# Edits to a minibinder against a bacterial DUF669 domain-containing protein

A phenylalanine on a strand of the target stands out at this site, because the binder meets it in two ways: side chains pack against it, and a strand hydrogen-bonds to its backbone. The target is a bacterial DUF669 domain-containing protein, and the design is a 68-residue minibinder. Every structure and binding effect described here comes from computation, with no experimental measurement behind it.

Target sequence: MPLAEKLNNQQLHEFKKIQEDDFEGYFEAGEPRPLIPEGIYKARFIEIQKGQWNGTPKIYLWFQIIEPYEYEGVKIRMLMNAYRKPSNGSNYYKAWVIANGSKPARIDRMSPDIFKGRIFEVFVETVKPKNKAGFYEPESLHYSKIACLIKYIE

Starting binder: SAARRAALRALVQAAFEQELRKIDLSKPSRRVVDIVDDDGRRYRVHMDIEPYRPGRPTRAKITGLEAQ

Here is the predicted structure of the unmutated complex.
Amino acid sequence: MPLAEKLNNQQLHEFKKIQEDDFEGYFEAGEPRPLIPEGIYKARFIEIQKGQWNGTPKIYLWFQIIEPYEYEGVKIRMLMNAYRKPSNGSNYYKAWVIANGSKPARIDRMSPDIFKGRIFEVFVETVKPKNKAGFYEPESLHYSKIACLIKYIE
Amino acid sequence: SAARRAALRALVQAAFEQELRKIDLSKPSRRVVDIVDDDGRRYRVHMDIEPYRPGRPTRAKITGLEAQ
Repeated sequence: MPLAEKLNNQQLHEFKKIQEDDFEGYFEAGEPRPLIPEGIYKARFIEIQKGQWNGTPKIYLWFQIIEPYEYEGVKIRMLMNAYRKPSNGSNYYKAWVIANGSKPARIDRMSPDIFKGRIFEVFVETVKPKNKAGFYEPESLHYSKIACLIKYIE
Repeated sequence: SAARRAALRALVQAAFEQELRKIDLSKPSRRVVDIVDDDGRRYRVHMDIEPYRPGRPTRAKITGLEAQ
């Protein structure tokens, strides 16, 4: 007990010394893009966001990780094209059918409201951009996306 | 030395940025991360990360740094 207390005090002193000399303020960063291990997660639908890229309409479905606990609360998006009449091969159609449990009666009536309040099993994938020379960028430029919905849970 | 302190601060900054990618940004987070400098020295970094606010940089306070 006394030896353990002495070691703790010496460690605490070294700890304080380093902190006082080098870290008197705080560190700042911009908004990061998430990067979590690839795999299957349980996630809650948060919201749909509309946008565009090079003039092409896009939809972002936002999900918040529920399980595993280590990554609870991380927000990751699923990017897809915004079609008025989604084909059955489109990512929106596939996601919608999983949320709905069956094919749509009309492809022009696939409301995104089907996602509200629902929890899914999702596949998280790492996007690894390539530079102009065709080599993968470093991990600092990698980020997570939802590649697909796997199943509706509740 | 000043050079060592600056290099260590850069490693802590990198560790902070990496932790931000793995957490719920809407909540305060307490993280403990191990880093290794260019000389192979190991440190355990304790940080309190503030919740993200739109339009403001995300901030962390280093609450501890332990040589290992």

That phenylalanine is the target's Phe27. It has Phe23 on a nearby helix to one side and a loop containing Pro32 to Leu35 to the other. The binder covers this stretch mainly with its first helix and third strand. Each mutant is compared with the incumbent, the best design up to that point, and all edits are to the binder.

## 1. Gln18 to His and Arg21 to Gln

Changing Gln18 to His and Arg21 to Gln, both in the first helix, has a strongly negative predicted effect. The mutant cannot be placed on the target with confidence.

Gln18 has no steady contact in the incumbent. Arg21 hydrogen-bonds to the backbone of the target's Arg33, Glu139 and His142, packs against Pro34 and Leu35, and makes a main-chain hydrogen bond with Leu35. Glutamine lacks the reach and the broad, charged tip of arginine, so this edit is the likelier cause, though it is not tested alone.

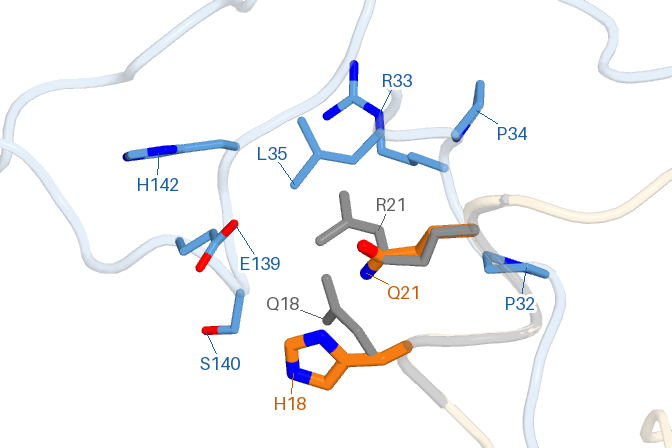
Arg21 to Gln and Gln18 to His are laid onto the earlier pose near target Arg33, Leu35, Glu139 and His142, with old side chains gray, new ones orange and target residues blue. Each close-up shows one of several predicted models, with close polar atoms joined by dashes; the discussion ignores those that don't recur across predictions.

## 2. Lys22 to Met and Lys61 to Val

With Lys22 changed to Met and Lys61 to Val, predicted binding is greatly reduced, and no reliable bound arrangement emerges.

In the incumbent, Lys22 on the helix packs against the target's Tyr71, while Lys61 on the third strand only grazes Gly25 and Tyr26. Removing both positive charges may matter at a site rich in acidic residues, but such modest contacts do not explain so large a loss.

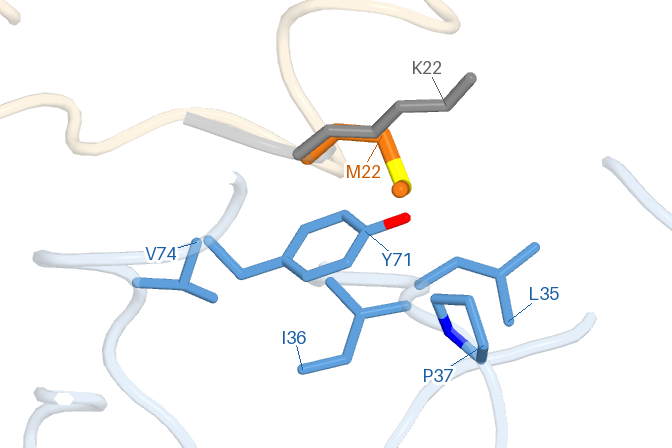
Lys22 to Met is overlaid on the earlier pose, with target Leu35, Tyr71 and Val74.

## 3. Leu25 to Ile

The single edit Leu25 to Ile is predicted to be beneficial, and the mutant becomes the incumbent.

This residue sits in the loop after the helix and packs against the target's Pro32 both before and after. A proline ring suits a nonpolar partner. Isoleucine branches closer to the backbone and may fit the ring better or steady the loop, although the unchanged contact cannot settle this.

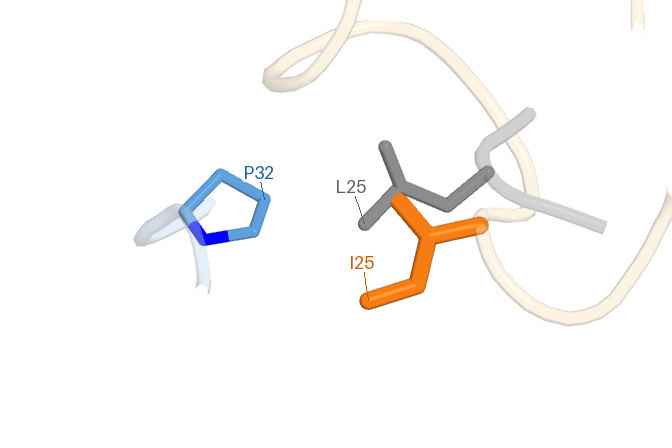
Leu25 to Ile is shown beside target Pro32.

## 4. Leu20 to Ile and Arg21 to Glu

The mutant carrying Leu20 to Ile and Arg21 to Glu comes out far behind in the prediction, with its position on the target uncertain.

Leu20 packs on the target's Pro32 from the helix, where isoleucine is somewhat less comfortable. Glutamate is the more drastic change: it cannot donate hydrogen bonds to backbone carbonyls as Arg21 can, and would probably be repelled by them. Either edit may contribute.

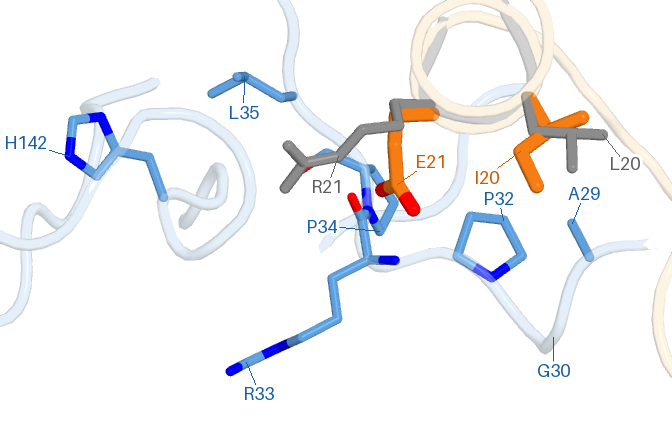
Arg21 to Glu and Leu20 to Ile are superposed on the earlier pose near target Pro32, Arg33, Pro34 and Leu35.

## 5. Arg4 to Tyr

Replacing Arg4 with Tyr leaves predicted binding essentially unchanged, and the incumbent stays.

Neither side chain makes a steady target contact from this position near the start of the helix. The aromatic ring apparently finds nothing to rest on.

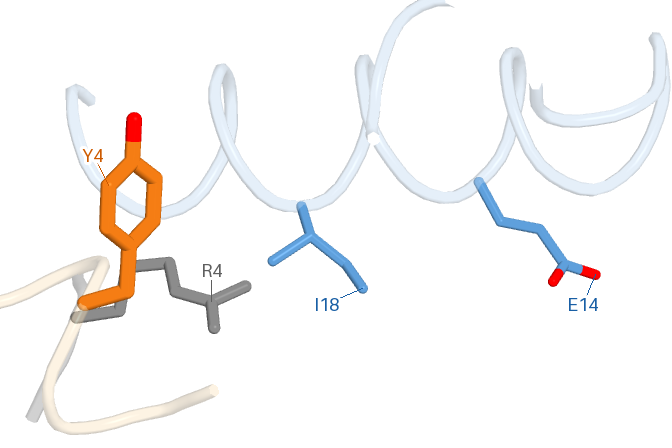
Arg4 to Tyr is shown with target Glu14 and Ile18.

## 6. Thr58 to Leu and Ile62 to Val

Predicted binding is improved by Thr58 to Leu together with Ile62 to Val, and both edits are carried forward.

Both lie on the third strand. Position 58 keeps its main-chain hydrogen bond to the target's Ala29, and Val62 packs against Phe23 and Phe27 as isoleucine does. Leucine adds nonpolar surface, while valine trims bulk and remains well suited to a strand. A better fit is plausible, but the contacts do not show which edit helps.

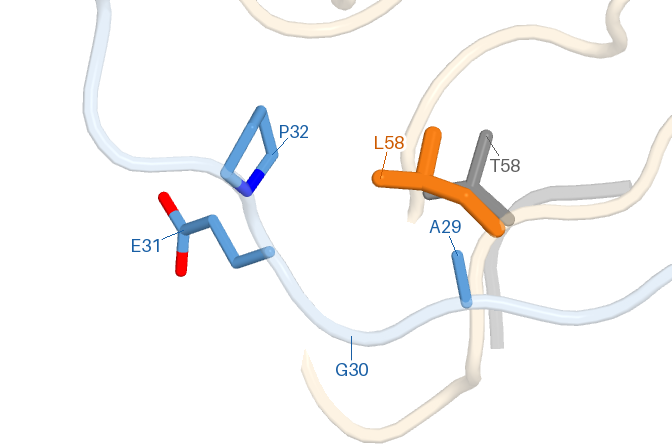
Thr58 to Leu is shown beside target Ala29 through Pro32.

## 7. Arg21 to Phe and Lys61 to Leu

Arg21 to Phe combined with Lys61 to Leu is predicted to be highly deleterious. The modelled complex is no longer trustworthy.

Phenylalanine could offer packing to the target's Pro34 and Leu35, but its ring cannot replace arginine's hydrogen bonds. Lys61, which now packs on the target's Tyr26, also loses its charge. The result fits a need for hydrogen-bond donors at position 21 without isolating it.

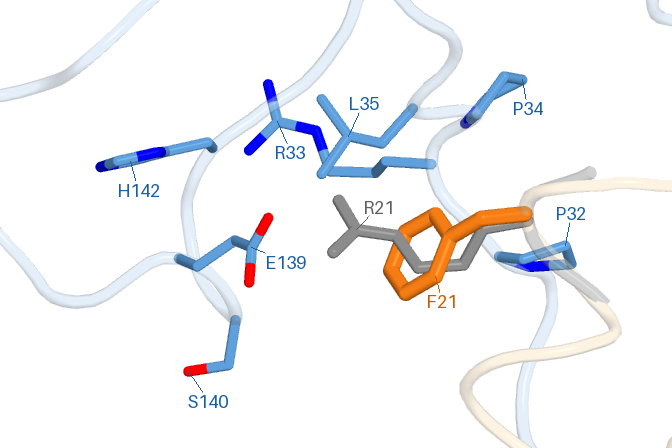
Arg21 to Phe is laid onto the earlier pose among target Arg33, Pro34, Leu35, Glu139 and His142.

## 8. Leu8 to Asn and Gln18 to Asn

The helix edits Leu8 to Asn and Gln18 to Asn are together predicted to be neutral, so neither is kept.

Leu8 packs on the target's Phe23. Asn8 preserves that contact and also packs against and hydrogen-bonds to Asp22, while position 18 still has no steady partner. The salt bridge to Asp22 passes from the binder's Arg5 to Arg4, and Gln13 stops packing on the target's Phe27. Gains and losses appear to cancel.

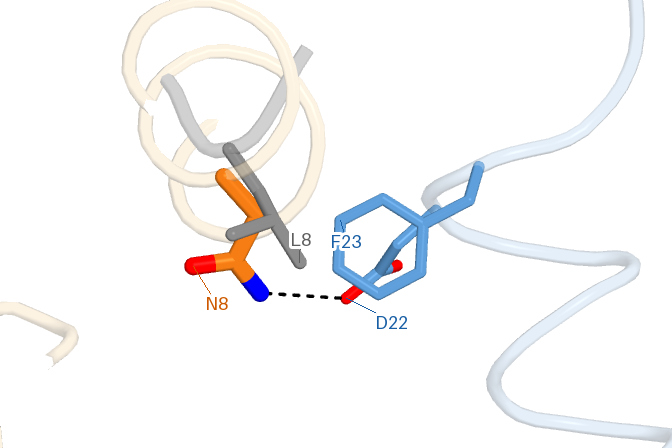
Leu8 to Asn is shown with target Asp22 and Phe23.

## 9. Phe16 to Tyr, Arg21 to Met, Arg59 to Trp and Leu65 to Met

For Phe16 to Tyr, Arg21 to Met, Arg59 to Trp and Leu65 to Met together, the predicted effect is severely negative, and no dependable complex results.

All of these positions touch the target. On the helix, Phe16 covers the target's Phe27, Glu28 and Ala29, and Arg21 holds the backbone around Arg33. On the strand, Arg59 packs against Tyr26 and Glu28, and Leu65 against Gln19 and Phe23. Methionine retains much of arginine's length without its donors, but too much changes to blame one edit.

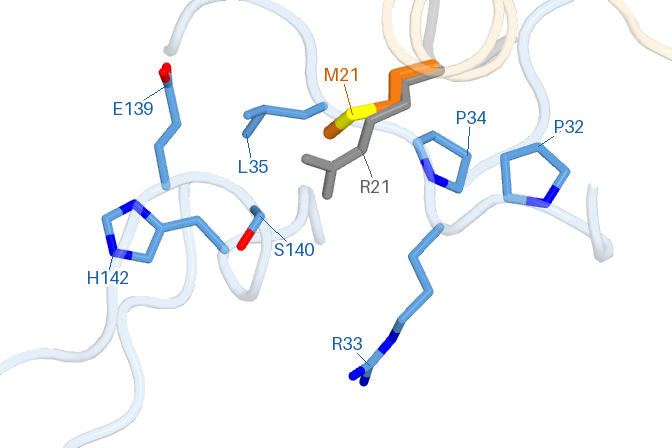
Arg21 to Met is overlaid on the earlier pose near target Arg33, Leu35, Glu139 and His142.

## 10. Leu20 to Phe, Glu50 to Pro, Leu58 to Arg and Val62 to Leu

Predicted binding is sharply reduced by Leu20 to Phe, Glu50 to Pro, Leu58 to Arg and Val62 to Leu. Where this mutant would sit is unclear.

Larger side chains might crowd the target's Pro32 at position 20, or Phe23 and Phe27 at position 62. Arg58 brings a charge to the strand pairing with the target's Ala29. Glu50 only brushes the target's Tyr26, but proline could reshape its loop. These possibilities cannot be separated.

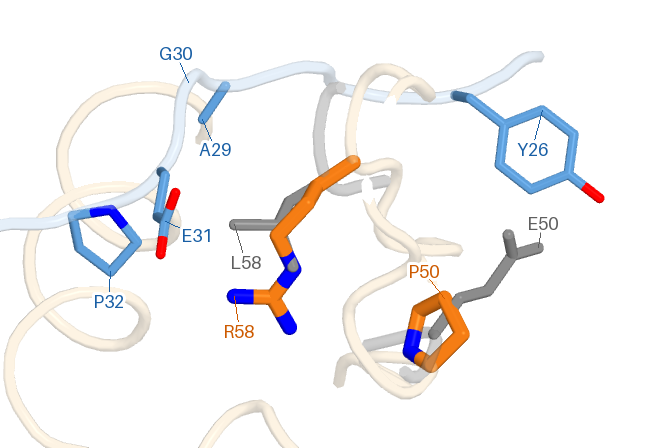
Leu58 to Arg and Glu50 to Pro are placed on the earlier pose, with target Tyr26 and Ala29 through Pro32.

## 11. Phe16 to Val, Leu20 to Gly, Lys22 to Arg and Ala60 to Thr

A mutant with Phe16 to Val, Leu20 to Gly, Lys22 to Arg and Ala60 to Thr falls far behind in the prediction and lacks a credible binding mode.

Val16 and Gly20 remove much of the surface that covers the target's Phe27 to Ala29 and Pro32, and glycine tends to loosen a helix. Thr60 adds bulk where the binder's backbone bonds to Phe27. Arg22, at the contact with the target's Tyr71, is more conservative. Lost packing is a reasonable but unproven explanation.

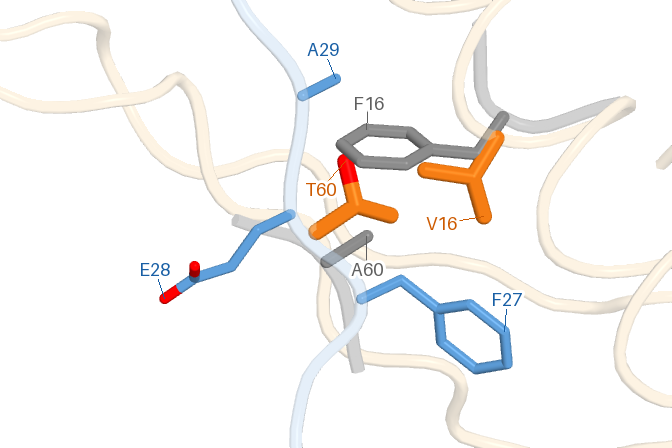
Phe16 to Val and Ala60 to Thr are superposed on the earlier pose beside target Phe27, Glu28 and Ala29.

## 12. Arg4 to Met and Leu58 to Tyr

Pairing Arg4 to Met with Leu58 to Tyr has a large negative predicted effect, leaving the binder without a well-defined placement.

Arg4 makes only glancing contact with the target's Asp22, and its earlier replacement by tyrosine was tolerated. Suspicion therefore falls on Tyr58, whose ring may disturb the backbone pairing with the target's Ala29.

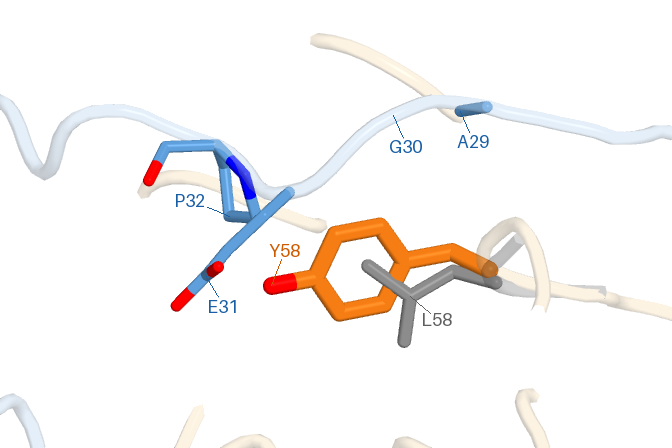
Leu58 to Tyr is laid onto the earlier pose beside target Ala29 through Pro32.

## 13. Gln13 to Val and Arg59 to Phe

Gln13 to Val with Arg59 to Phe is predicted to be strongly deleterious, and the geometry of the complex becomes doubtful.

Gln13 packs on the target's Phe27 and hydrogen-bonds to the backbone of Glu28, a bond that valine's side chain cannot make. Arg59 lies against the target's Tyr26 and Glu28, where phenylalanine removes a positive charge beside an acid. Either loss of polar character could be responsible.

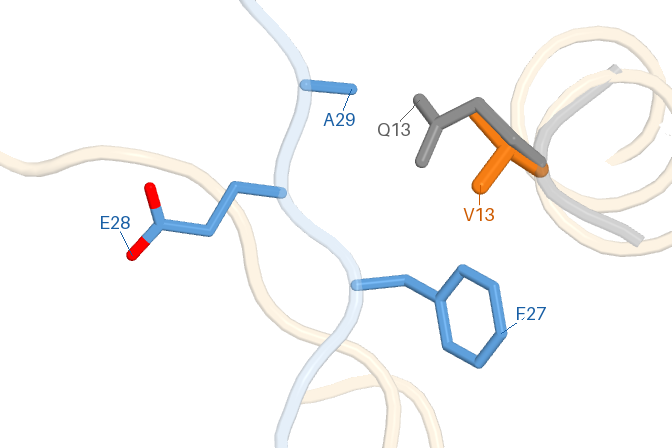
Gln13 to Val is overlaid on the earlier pose with target Phe27, Glu28 and Ala29.

## 14. Val36 to Thr

Predicted binding is about the same after Val36 to Thr, and the edit is not retained.

This first-strand position has no steady target contact with either residue. Threonine resembles valine in shape and also suits a strand, which probably explains the tolerance.

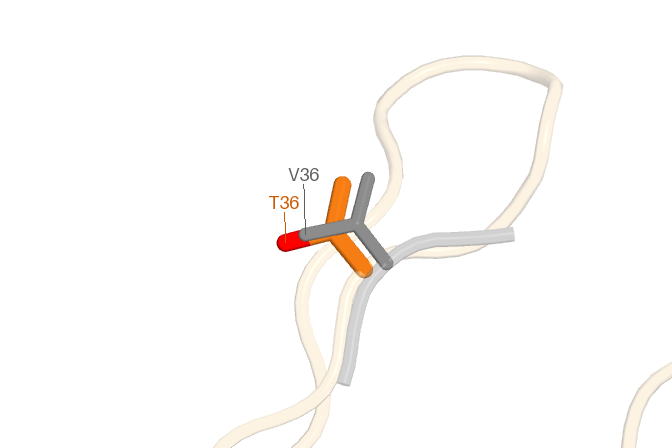
Val36 to Thr is shown with no target residue close enough to draw.

## 15. Arg21 to Leu, Ile23 to Val, Glu50 to Pro and Thr63 to Leu

With Arg21 to Leu, Ile23 to Val, Glu50 to Pro and Thr63 to Leu, the design comes out far behind in the prediction and cannot be positioned reliably.

In the binder's loops, Ile23 just grazes the target's Val74 and Glu50 its Tyr26, while Thr63 on the third strand has no steady contact. Leucine's inability to replace the hydrogen bonds of Arg21 is the most evident loss, although Pro50 also appears in an earlier mutant that fares as poorly.

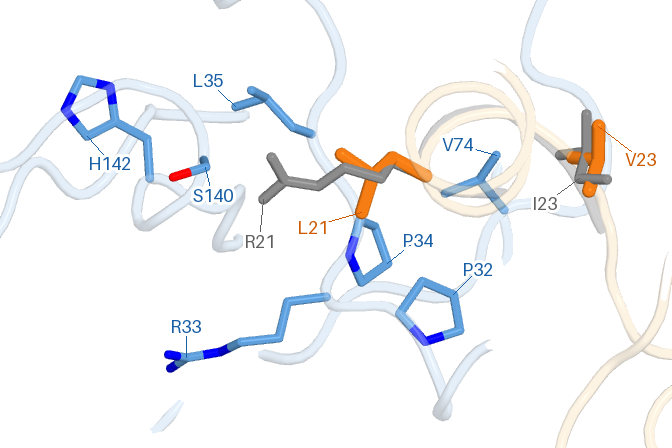
Arg21 to Leu and Ile23 to Val are placed on the earlier pose near target Arg33, Leu35, Val74 and His142.

## 16. Phe16 to Tyr

On its own, Phe16 to Tyr greatly reduces predicted binding, and no convincing complex remains.

Phe16 packs against the target's Phe27, Glu28 and Ala29. Tyrosine adds only a hydroxyl, which suggests that the ring sits in a tight space with no room or hydrogen-bond partner for it. This edit could by itself account for the outcome of mutant 9, which therefore says little about its other edits.

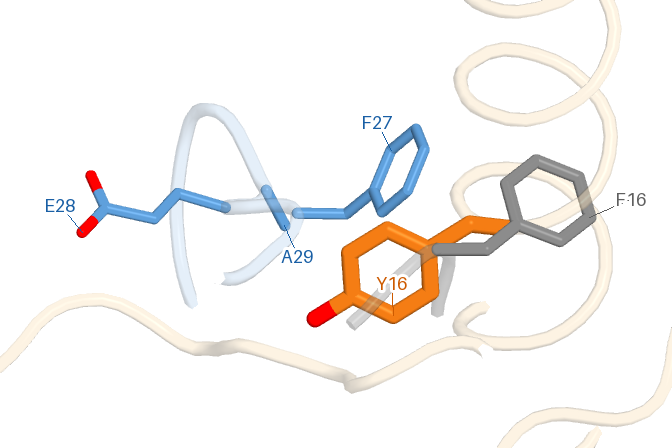
Phe16 to Tyr is shown against target Phe27, Glu28 and Ala29.

## 17. Leu8 to Asn, Ile23 to Met, Ser29 to Ala and His46 to Arg

The predicted effect of Leu8 to Asn, Ile23 to Met, Ser29 to Ala and His46 to Arg is positive, and all of them pass into the new incumbent.

Where Leu8 packs only on the target's Phe23, Asn8 packs on Ile18, Asp22 and Phe23 and hydrogen-bonds to Asp22. The binder's Arg4 now packs against the target's Phe15 and Lys16 and bonds to the Phe15 backbone. In exchange, Arg5 loses its salt bridge to Asp22 and Gln13 its packing on Phe27.

Met23, like isoleucine, scarcely reaches the target's Val74, and strand positions 29 and 46 have no steady target contact before or after. Wider engagement at the start of the helix may explain the gain. However, Asn8 is also present in the neutral mutant 8, so it cannot take the credit alone.

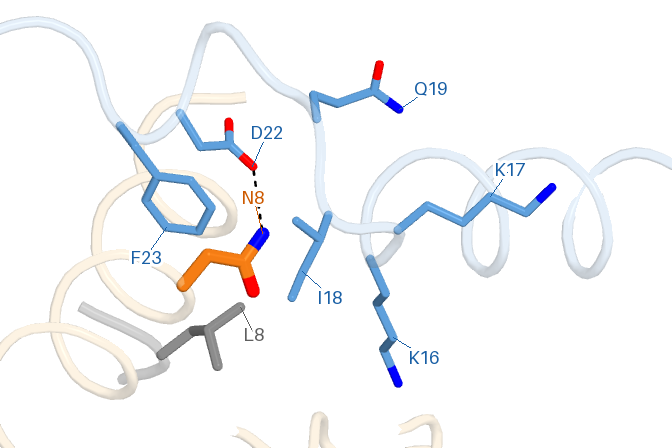
Leu8 to Asn is shown with target Ile18, Asp22, Phe23 and neighboring residues.

## 18. Glu50 to Leu

Glu50 to Leu is predicted to be deleterious, and the incumbent stands.

Both side chains make only marginal contact with the target's Tyr26. The visible change is at the binder's Arg59, which loses a hydrogen bond to Tyr26 and gains a salt bridge with Glu28. Glu50 may help orient that arginine, and the new salt bridge is evidently not enough to compensate.

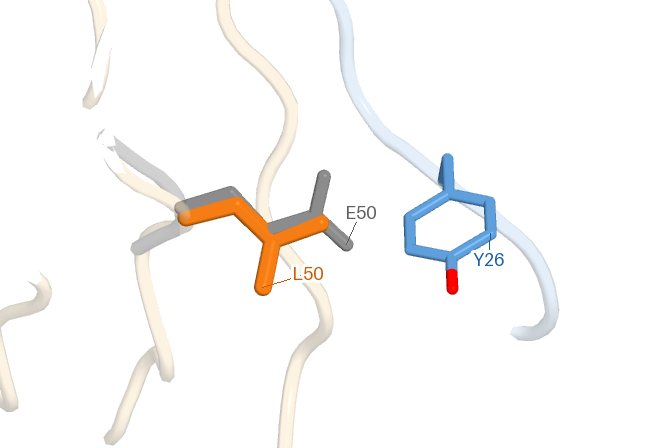
Glu50 to Leu is shown beside target Tyr26.

## The final design and what the target favors

Mutant 17 is the best design overall, with a confidently modelled interface and predicted binding far better than at the start. It carries Leu8 to Asn, Ile23 to Met, Leu25 to Ile, Ser29 to Ala, His46 to Arg, Thr58 to Leu and Ile62 to Val.

Final binder: SAARRAANRALVQAAFEQELRKMDISKPARRVVDIVDDDGRRYRVRMDIEPYRPGRPLRAKVTGLEAQ

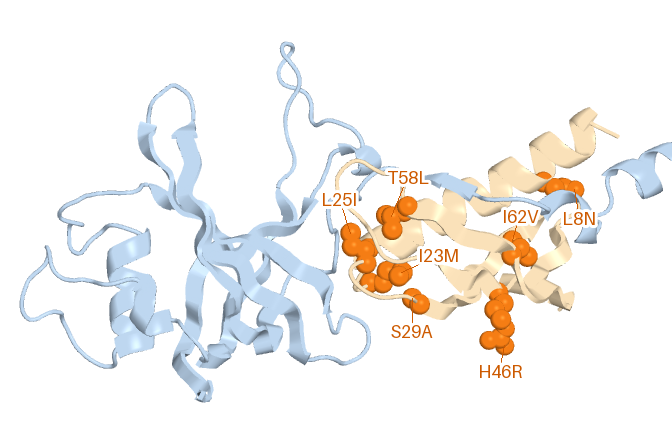
The final complex has the target in pale blue and the binder in pale orange, with side chains that differ from the start as orange spheres.

The predictions favor nonpolar cover for the target's Phe23 and Phe27, supplied by the binder's Val12 and Val62, with Phe16 against Phe27 to Ala29. Beside this patch, binder Leu58 and Ala60 pair through their backbones with the target's Ala29 and Phe27. The target's Pro32 is served by aliphatic side chains at positions 20 and 25, with isoleucine preferred over leucine at 25.

Around this core, the predictions favor hydrogen-bond donors. The binder's Arg21 reaches the target backbone at Arg33, Glu139 and His142, and every mutant replacing it has much poorer predicted binding, though each carries other edits. Binder Arg9 and Gln13 also bond to the target backbone, Arg4 and Asn8 engage Asp22, and Arg59 bonds to Tyr26.

The clearest things to avoid, each tested alone, are tyrosine at position 16 and leucine in place of Glu50. Combined edits also caution against replacing Arg21, putting arginine or tyrosine at 58, shrinking Phe16 and Leu20, or exchanging Gln13, Arg59, Lys22 and Lys61 for nonpolar residues. Overall, the predictions favor small adjustments to the packing that leave the backbone pairing and the arginine hydrogen bonds intact.